# Fitting a minibinder to a Gloeobacter protein

How do you grip a surface where greasy side chains sit among charges and loop backbone? The hydrocarbon favors burial, while any polar group buried with it needs a partner to replace water. That is the problem posed by our target, a putative restriction endonuclease domain-containing protein from Gloeobacter.

The target sequence, possibly one domain of the protein: MIARLKQSLLGWVEPLGLGVVLDRGGCNATAPDLAFLAMNRLRNAPFRLGLPVPDLVVKVESAPSQREALTRQIQSWLDRGVVVCLLVETWAKTVSIFREGQVVTLGLEEVLSLPEILPGWEWKLAAL

The starting binder, 63 residues long: MPSRLSPEERRYARLLKRFIEAYERDVAEAERFFAEFGEPMPASIADMYQLAKVRYAELLARD

Predicted structure:
Amino acid sequence: MIARLKQSLLGWVEPLGLGVVLDRGGCNATAPDLAFLAMNRLRNAPFRLGLPVPDLVVKVESAPSQREALTRQIQSWLDRGVVVCLLVETWAKTVSIFREGQVVTLGLEEVLSLPEILPGWEWKLAAL
Amino acid sequence: MPSRLSPEERRYARLLKRFIEAYERDVAEAERFFAEFGEPMPASIADMYQLAKVRYAELLARD
């Protein structure tokens, strides 16, 4: 499921040199499952070894009981400067898109696009 | 023009190169960089390695 999303992002990002896609931020339960950092974010990041704030964060929700904790974590990421957070709701076969001040949920019949950070990229949710 | 990198950018490129080379020899060597430079240990050294390679390549393209 998330592997197909990762492959779609990499297939778009790498040939165009748009940035970096990071996978399983170290197998930490509080880390994102995927992240994307645009090249501009990388160029403007401090001259340190640490992880800059990503443009996109993706997290998997395997059960509805996780929603409250995941929502708090997503809000924390948005507050720190993440532009978009995706919650992949595997139990419901949906994707929720969190932007500052709004949440939109898409079902399998819909197409995900994130024009503010990945212009021209689309992902058909049926490919989940 | 002899170089397009500032002195700070050149120092950072050297740091990135050292970190990349350390990781390729032994992850424990790469982990020691965070202690040496006073940075928090990251959850994923492999993610830091991927970031370092991209940032280093970008700096080299401008040099």

Every structure and binding verdict here comes from computer modeling, and none has been measured.

In the starting model, the binder's first two helices and the following loop meet the target loop carrying F47, R48 and L49. The binder's third helix lies against target V20, L22, M39, L42 and R43. We compare each design with the parent sequence, the best so far. All mutations are in the binder.

## E to Q at position 39

Taken on its own, this mutation appears to strongly disfavor predicted binding. In the parent, loop residue E39 rests against target R48 and L49 and hydrogen-bonds to the backbone of L49 and G50. Glutamine keeps the shape without the charge, suggesting that the carboxylate matters, though the variant cannot be placed reliably.

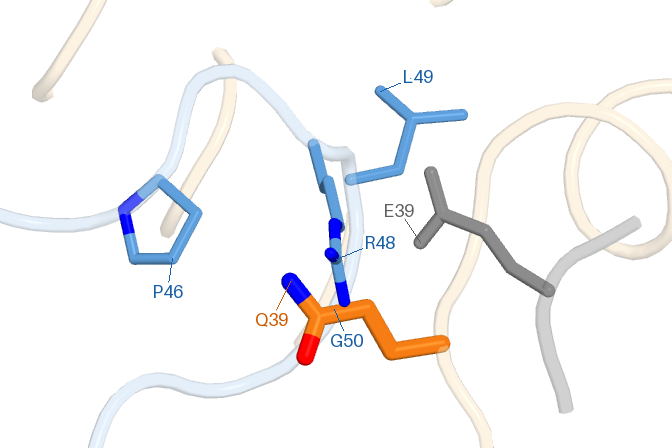
E to Q at position 39, overlaid on the parent pose near target R48, L49 and G50, with the old side chain gray, the new one orange and target residues blue. Throughout, dashed lines are the polar contacts of just the one model drawn; the description keeps to bonds found in a majority of the models.

## L to I at position 15, V to L at position 54

The predicted interaction between the target and this variant suffers. In the parent, L15 in the first helix touches target L49, and V54 in the third touches target V20 and M39. Both stay hydrophobic, so shape may be the issue, but no trustworthy pose emerges to show it.

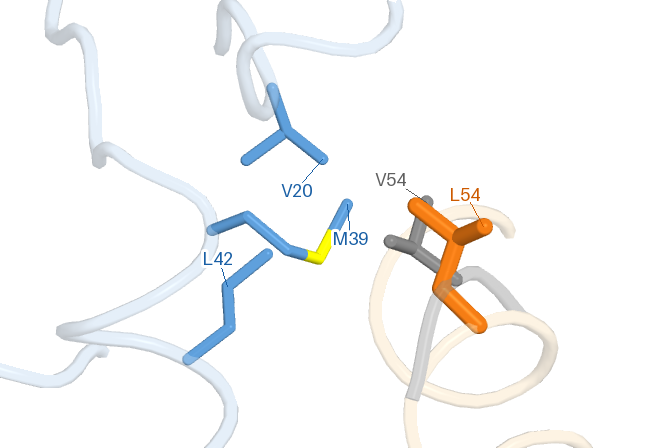
V to L at position 54, near target V20, M39 and L42.

## L to K at position 15, A to Q at position 43

Here's my read on this pair: probably a large loss in predicted affinity. Lysine puts a charge where leucine met target L49, and glutamine enlarges a loop residue that only grazed target N28. Either could be responsible, and the binder's placement is uncertain.

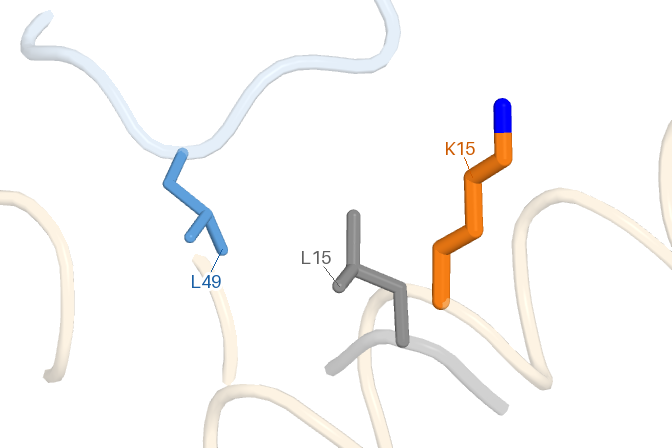
L to K at position 15, overlaid on the parent pose near target L49.

## F to Y at position 19

By itself, this mutation appears highly unfavorable for modeled binding. F19, in the first helix, helps surround target L49. An added hydroxyl may be costly in such greasy company, although there is no dependable pose to check.

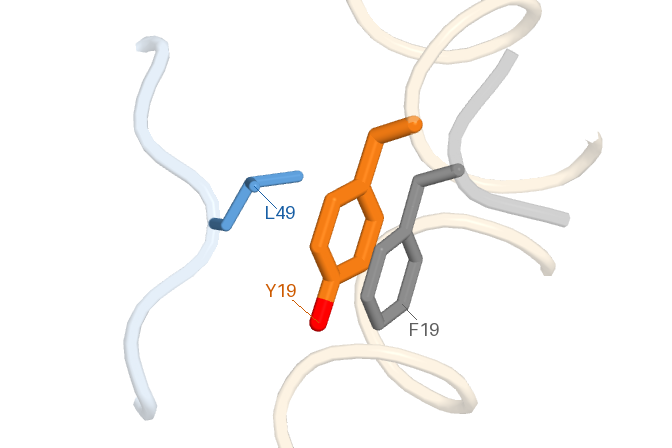
F to Y at position 19, overlaid on the parent pose near target L49.

## E to V at position 39, A to Q at position 43

The computed interaction suffers badly in this design, with no convincing pose. Valine has no side-chain group to replace E39's hydrogen bonds to the target loop, but the glutamine at 43 may also contribute.

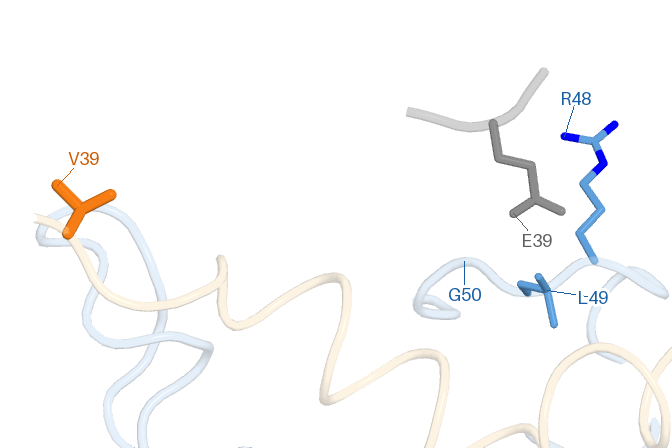
E to V at position 39, overlaid on the parent pose near target R48, L49 and G50.

## E to Y at position 8, E to M at position 39

I read this pair as a probable steep drop in predicted affinity. Tyrosine replaces a first-helix glutamate touching target F47, and methionine offers length without charge at 39. The geometry is unresolved, but every replacement of E39 has removed its carboxylate and fared poorly.

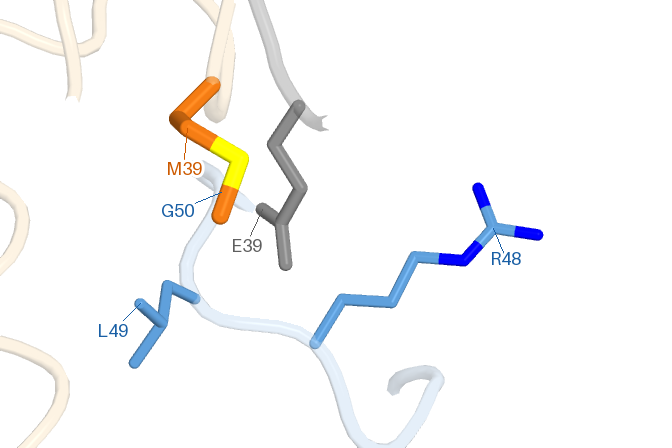
E to M at position 39, overlaid on the parent pose near target R48, L49 and G50.

## E to D at position 9

Alone, this shortening appears to sharply disfavor predicted binding. E9 lies against target F47. Aspartate keeps the charge but offers less hydrocarbon and suits helices less well. Either might matter, since no reliable pose settles it.

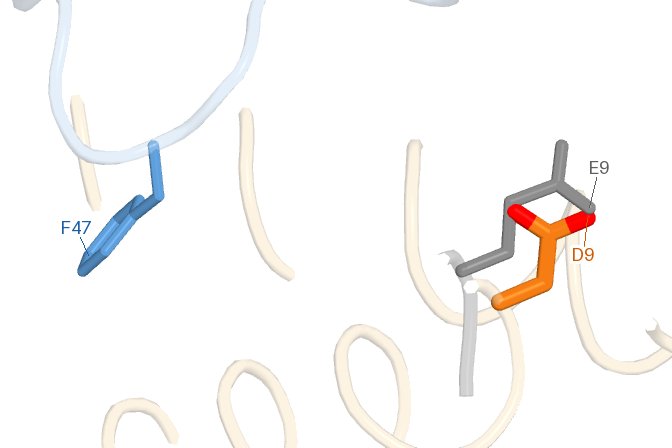
E to D at position 9, near target F47.

## M to S at position 41, P to Y at position 42

The modeled interaction benefits, and this design becomes the parent sequence. Neither old loop residue held a steady contact. Now S41 touches target L51, and Y42 lies against target A31, P32 and L51, a nonpolar patch suited to a ring. The added surface plausibly outweighs binder L15 losing contact with target L49, though the mutations share the credit.

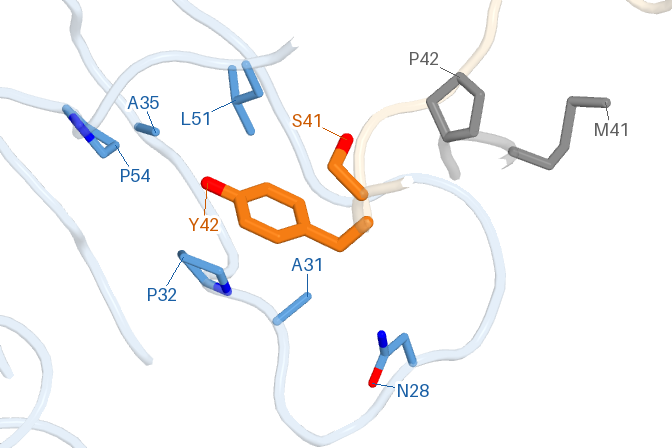
P to Y at position 42 and M to S at position 41, with the old binder overlaid on the new pose near target A31, P32 and L51.

## Y to F at position 12

My read here is a probable gain in predicted affinity, so we carry F12 forward. This first-helix ring still lies against target F47 and R48, but gives up its hydrogen bond to R48's backbone. Perhaps that bond never repaid the cost of taking the hydroxyl out of water.

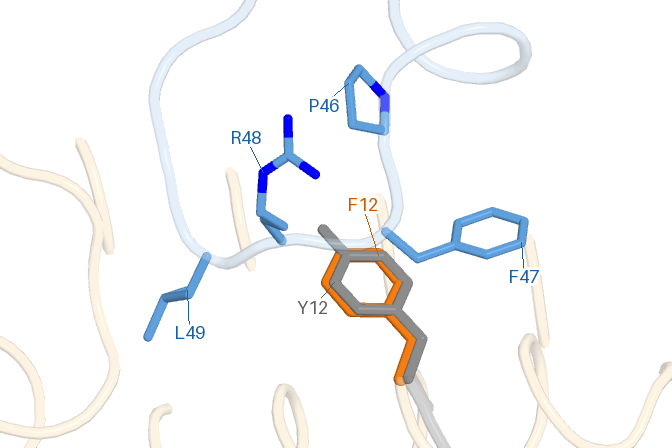
Y to F at position 12, near target F47 and R48.

## E to I at position 8, Y to L at position 42

Together, these mutations appear to disfavor modeled binding. I8 still touches target F47. Binder L42 forms a backbone hydrogen bond to target R24 but abandons the tyrosine's patch, and S41 leaves target L51. That lost packing is a plausible cause, though neither mutation is isolated.

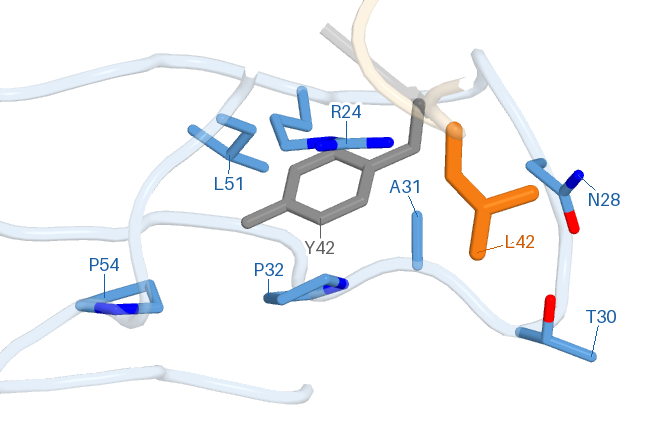
Y to L at position 42, near target R24, A31, P32 and L51.

## F to I at position 37

The predicted interaction with the I37 variant suffers. Isoleucine actually sits more closely against target L49, which this second-helix phenylalanine only brushed. The contacts don't explain the loss.

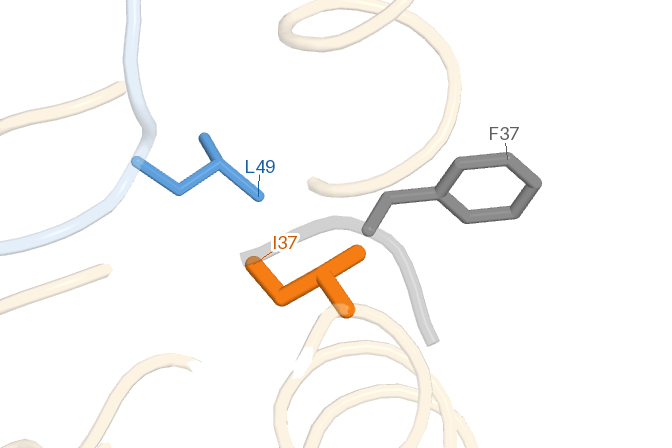
F to I at position 37, near target L49.

## Y to W at position 42, A to L at position 43

My reading is that predicted affinity probably falls a long way. W42 keeps the tyrosine's contacts and adds target A35, while L43 settles against target L22 and L51. Binder R55 gains contacts with target L42 and R48's backbone, but binder D47 leaves target L22. The extra bulk may shift the binder unfavorably.

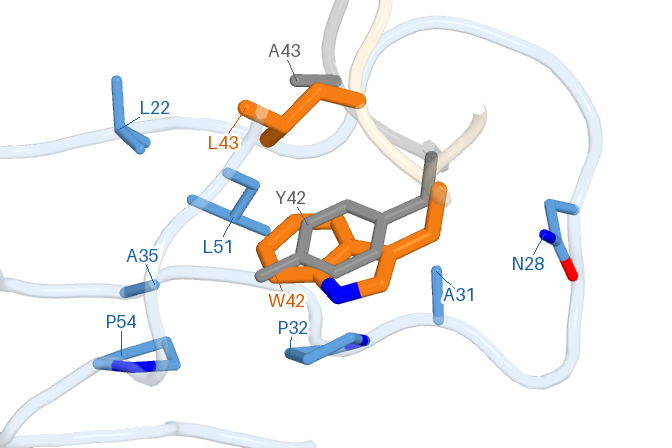
Y to W at position 42 and A to L at position 43, near target L22, A31, P32, A35 and L51.

## L to F at position 15, D to L at position 47

As a pair, these appear very damaging to predicted binding. In the parent, L15 only skims target L49, while D47 in the third helix touches target L22 near the like-charged D23. Leucine removes that repulsion along with any side-chain hydrogen bonding. With the pose uncertain, the bulkier F15 is equally suspect.

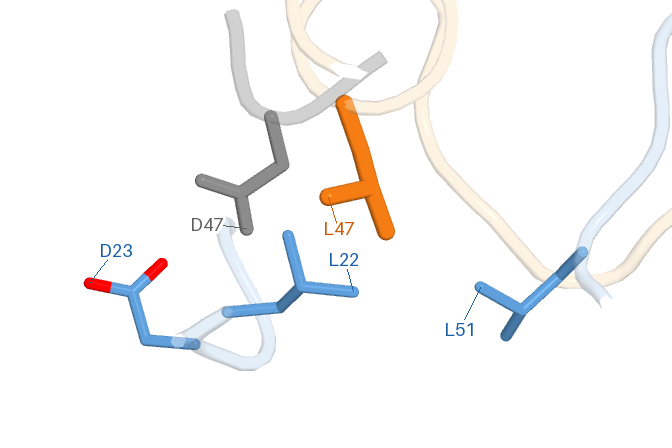
D to L at position 47, near target L22, D23 and L51.

## F to W at position 12, F to L at position 37

The computed interaction suffers heavily, and no credible pose remains. Tryptophan might crowd target F47 and R48, while leucine removes a ring at the edge of target L49. We cannot separate their effects.

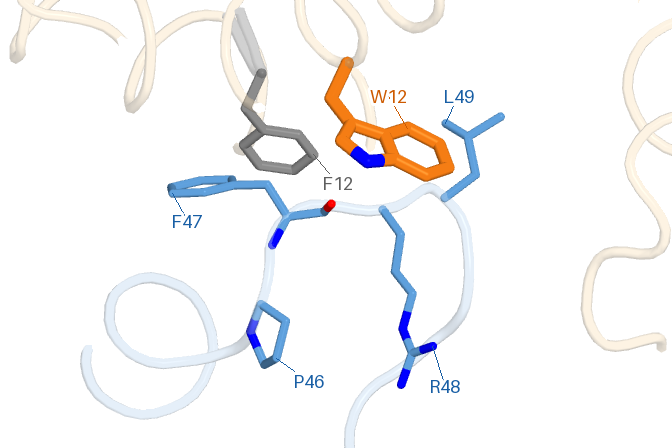
F to W at position 12, near target F47 and R48.

## D to N at position 47, E to D at position 58

Here I see a probable gain in predicted affinity, and both mutations join the parent sequence. N47 still touches target L22, sheds the charge near target D23 and hydrogen-bonds to that residue's backbone. D58, further along the helix, retains its contact with target M39 and salt bridge to target R43. The amide offers the clearer explanation, but it is not tested alone.

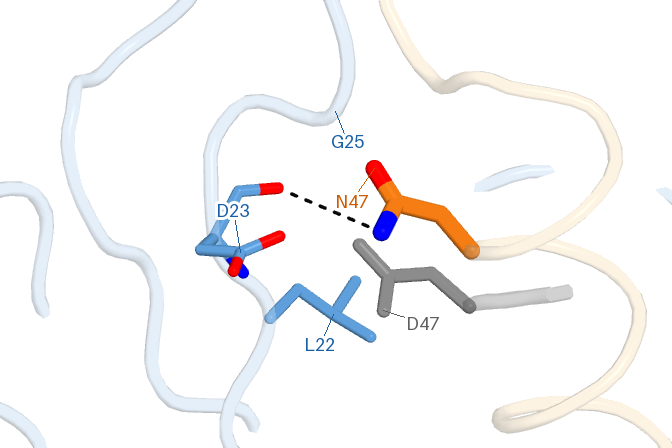
D to N at position 47, near target L22 and D23.

## L to V at position 51, V to L at position 54

Taken together, these third-helix mutations appear to weaken modeled binding. Binder V51 trades target L42 for L22 while keeping target L51, and L54 keeps target M39 but loses V20. Elsewhere, L15 regains target L49, S41 leaves target L51, and Y42 slides from target A31 toward P52 and P54. The helix may be seated less well.

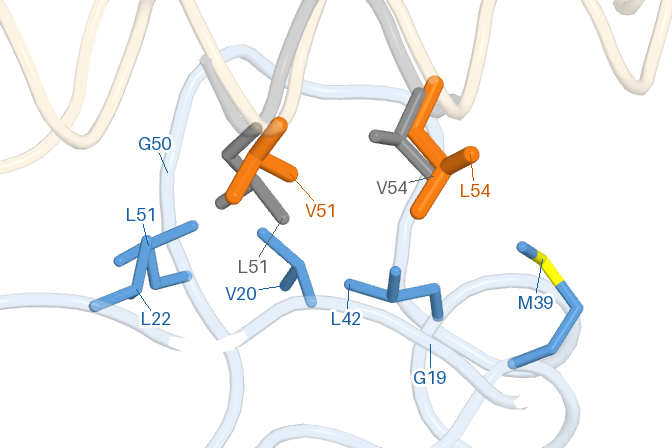
L to V at position 51 and V to L at position 54, near target V20, L22, M39, L42 and L51.

## F to H at position 37, A to G at position 43

The predicted interaction is essentially unaffected, so the parent stays. Old and new residues alike are peripheral, with 37 near target L49 and 43 near target L51. Y42 loses target A31, perhaps offset by new contacts from binder L15, F34 and S41 to the target's L49 to L51 stretch.

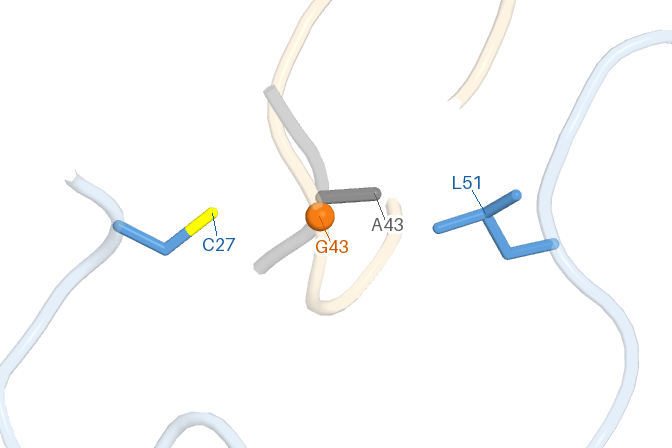
A to G at position 43, near target C27 and L51.

## Q to I at position 50, V to L at position 54

My read on this pair is a probable loss in predicted affinity. I50, in the third helix, meets target L22 more fully than glutamine did, and L54 adds target L42 to V20 and M39. Binder L15 and A43 gain contacts, while S41 leaves target L51. The contacts offer no clear explanation, though every design with L54 has lost ground, always alongside another mutation.

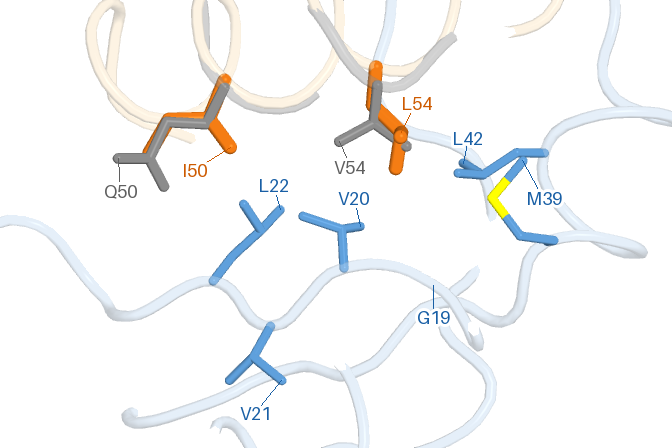
V to L at position 54 and Q to I at position 50, near target V20, L22, M39 and L42.

## What this target wants

The best design carries F12, S41, Y42, N47 and D58. It is predicted to bind far better than the starting binder, with a confidently modeled interface.

Its sequence: MPSRLSPEERRFARLLKRFIEAYERDVAEAERFFAEFGEPSYASIANMYQLAKVRYADLLARD

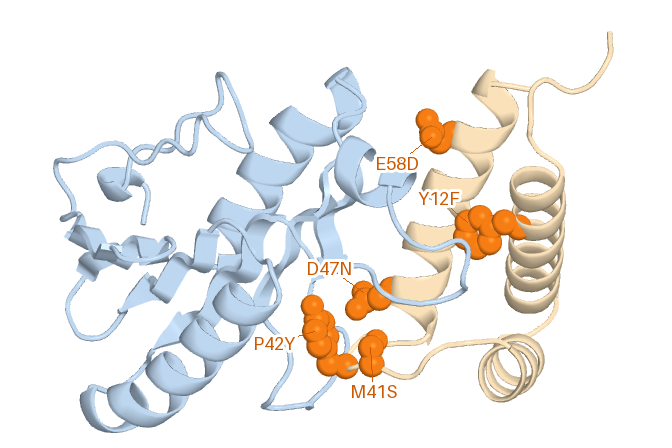
The final complex, with the target pale blue, the binder pale orange and side chains that differ from the start as orange spheres.

The predictions favor nonpolar rings along the target's loop: binder F12 against target F47 and R48, and binder F19, F33 and F34 around target L49. Binder E8 and E9 also touch target F47. In the binder's loop, they favor glutamate at 39, which finally forms a salt bridge with target R48, and serine with tyrosine at 41 and 42, covering target A31, P32 and L51.

Along the binder's third helix, the favored design has a neutral amide at 47 beside target D23, and aliphatic M48, L51 and V54 against target G50, L51, L42, V20 and M39. Binder R55 hydrogen-bonds to target backbone at L42, A45 and P46, and an acid at 58 pairs with target R43.

The predictions argue against neutralizing binder E39, shortening E9, adding a hydroxyl at 12 or 19, or placing isoleucine at 37. More tentatively, since these changes came in pairs, they discourage replacing L15 or enlarging positions 42 and 54 beyond tyrosine and valine. They favor well-matched shape and polarity over simply touching more of the target.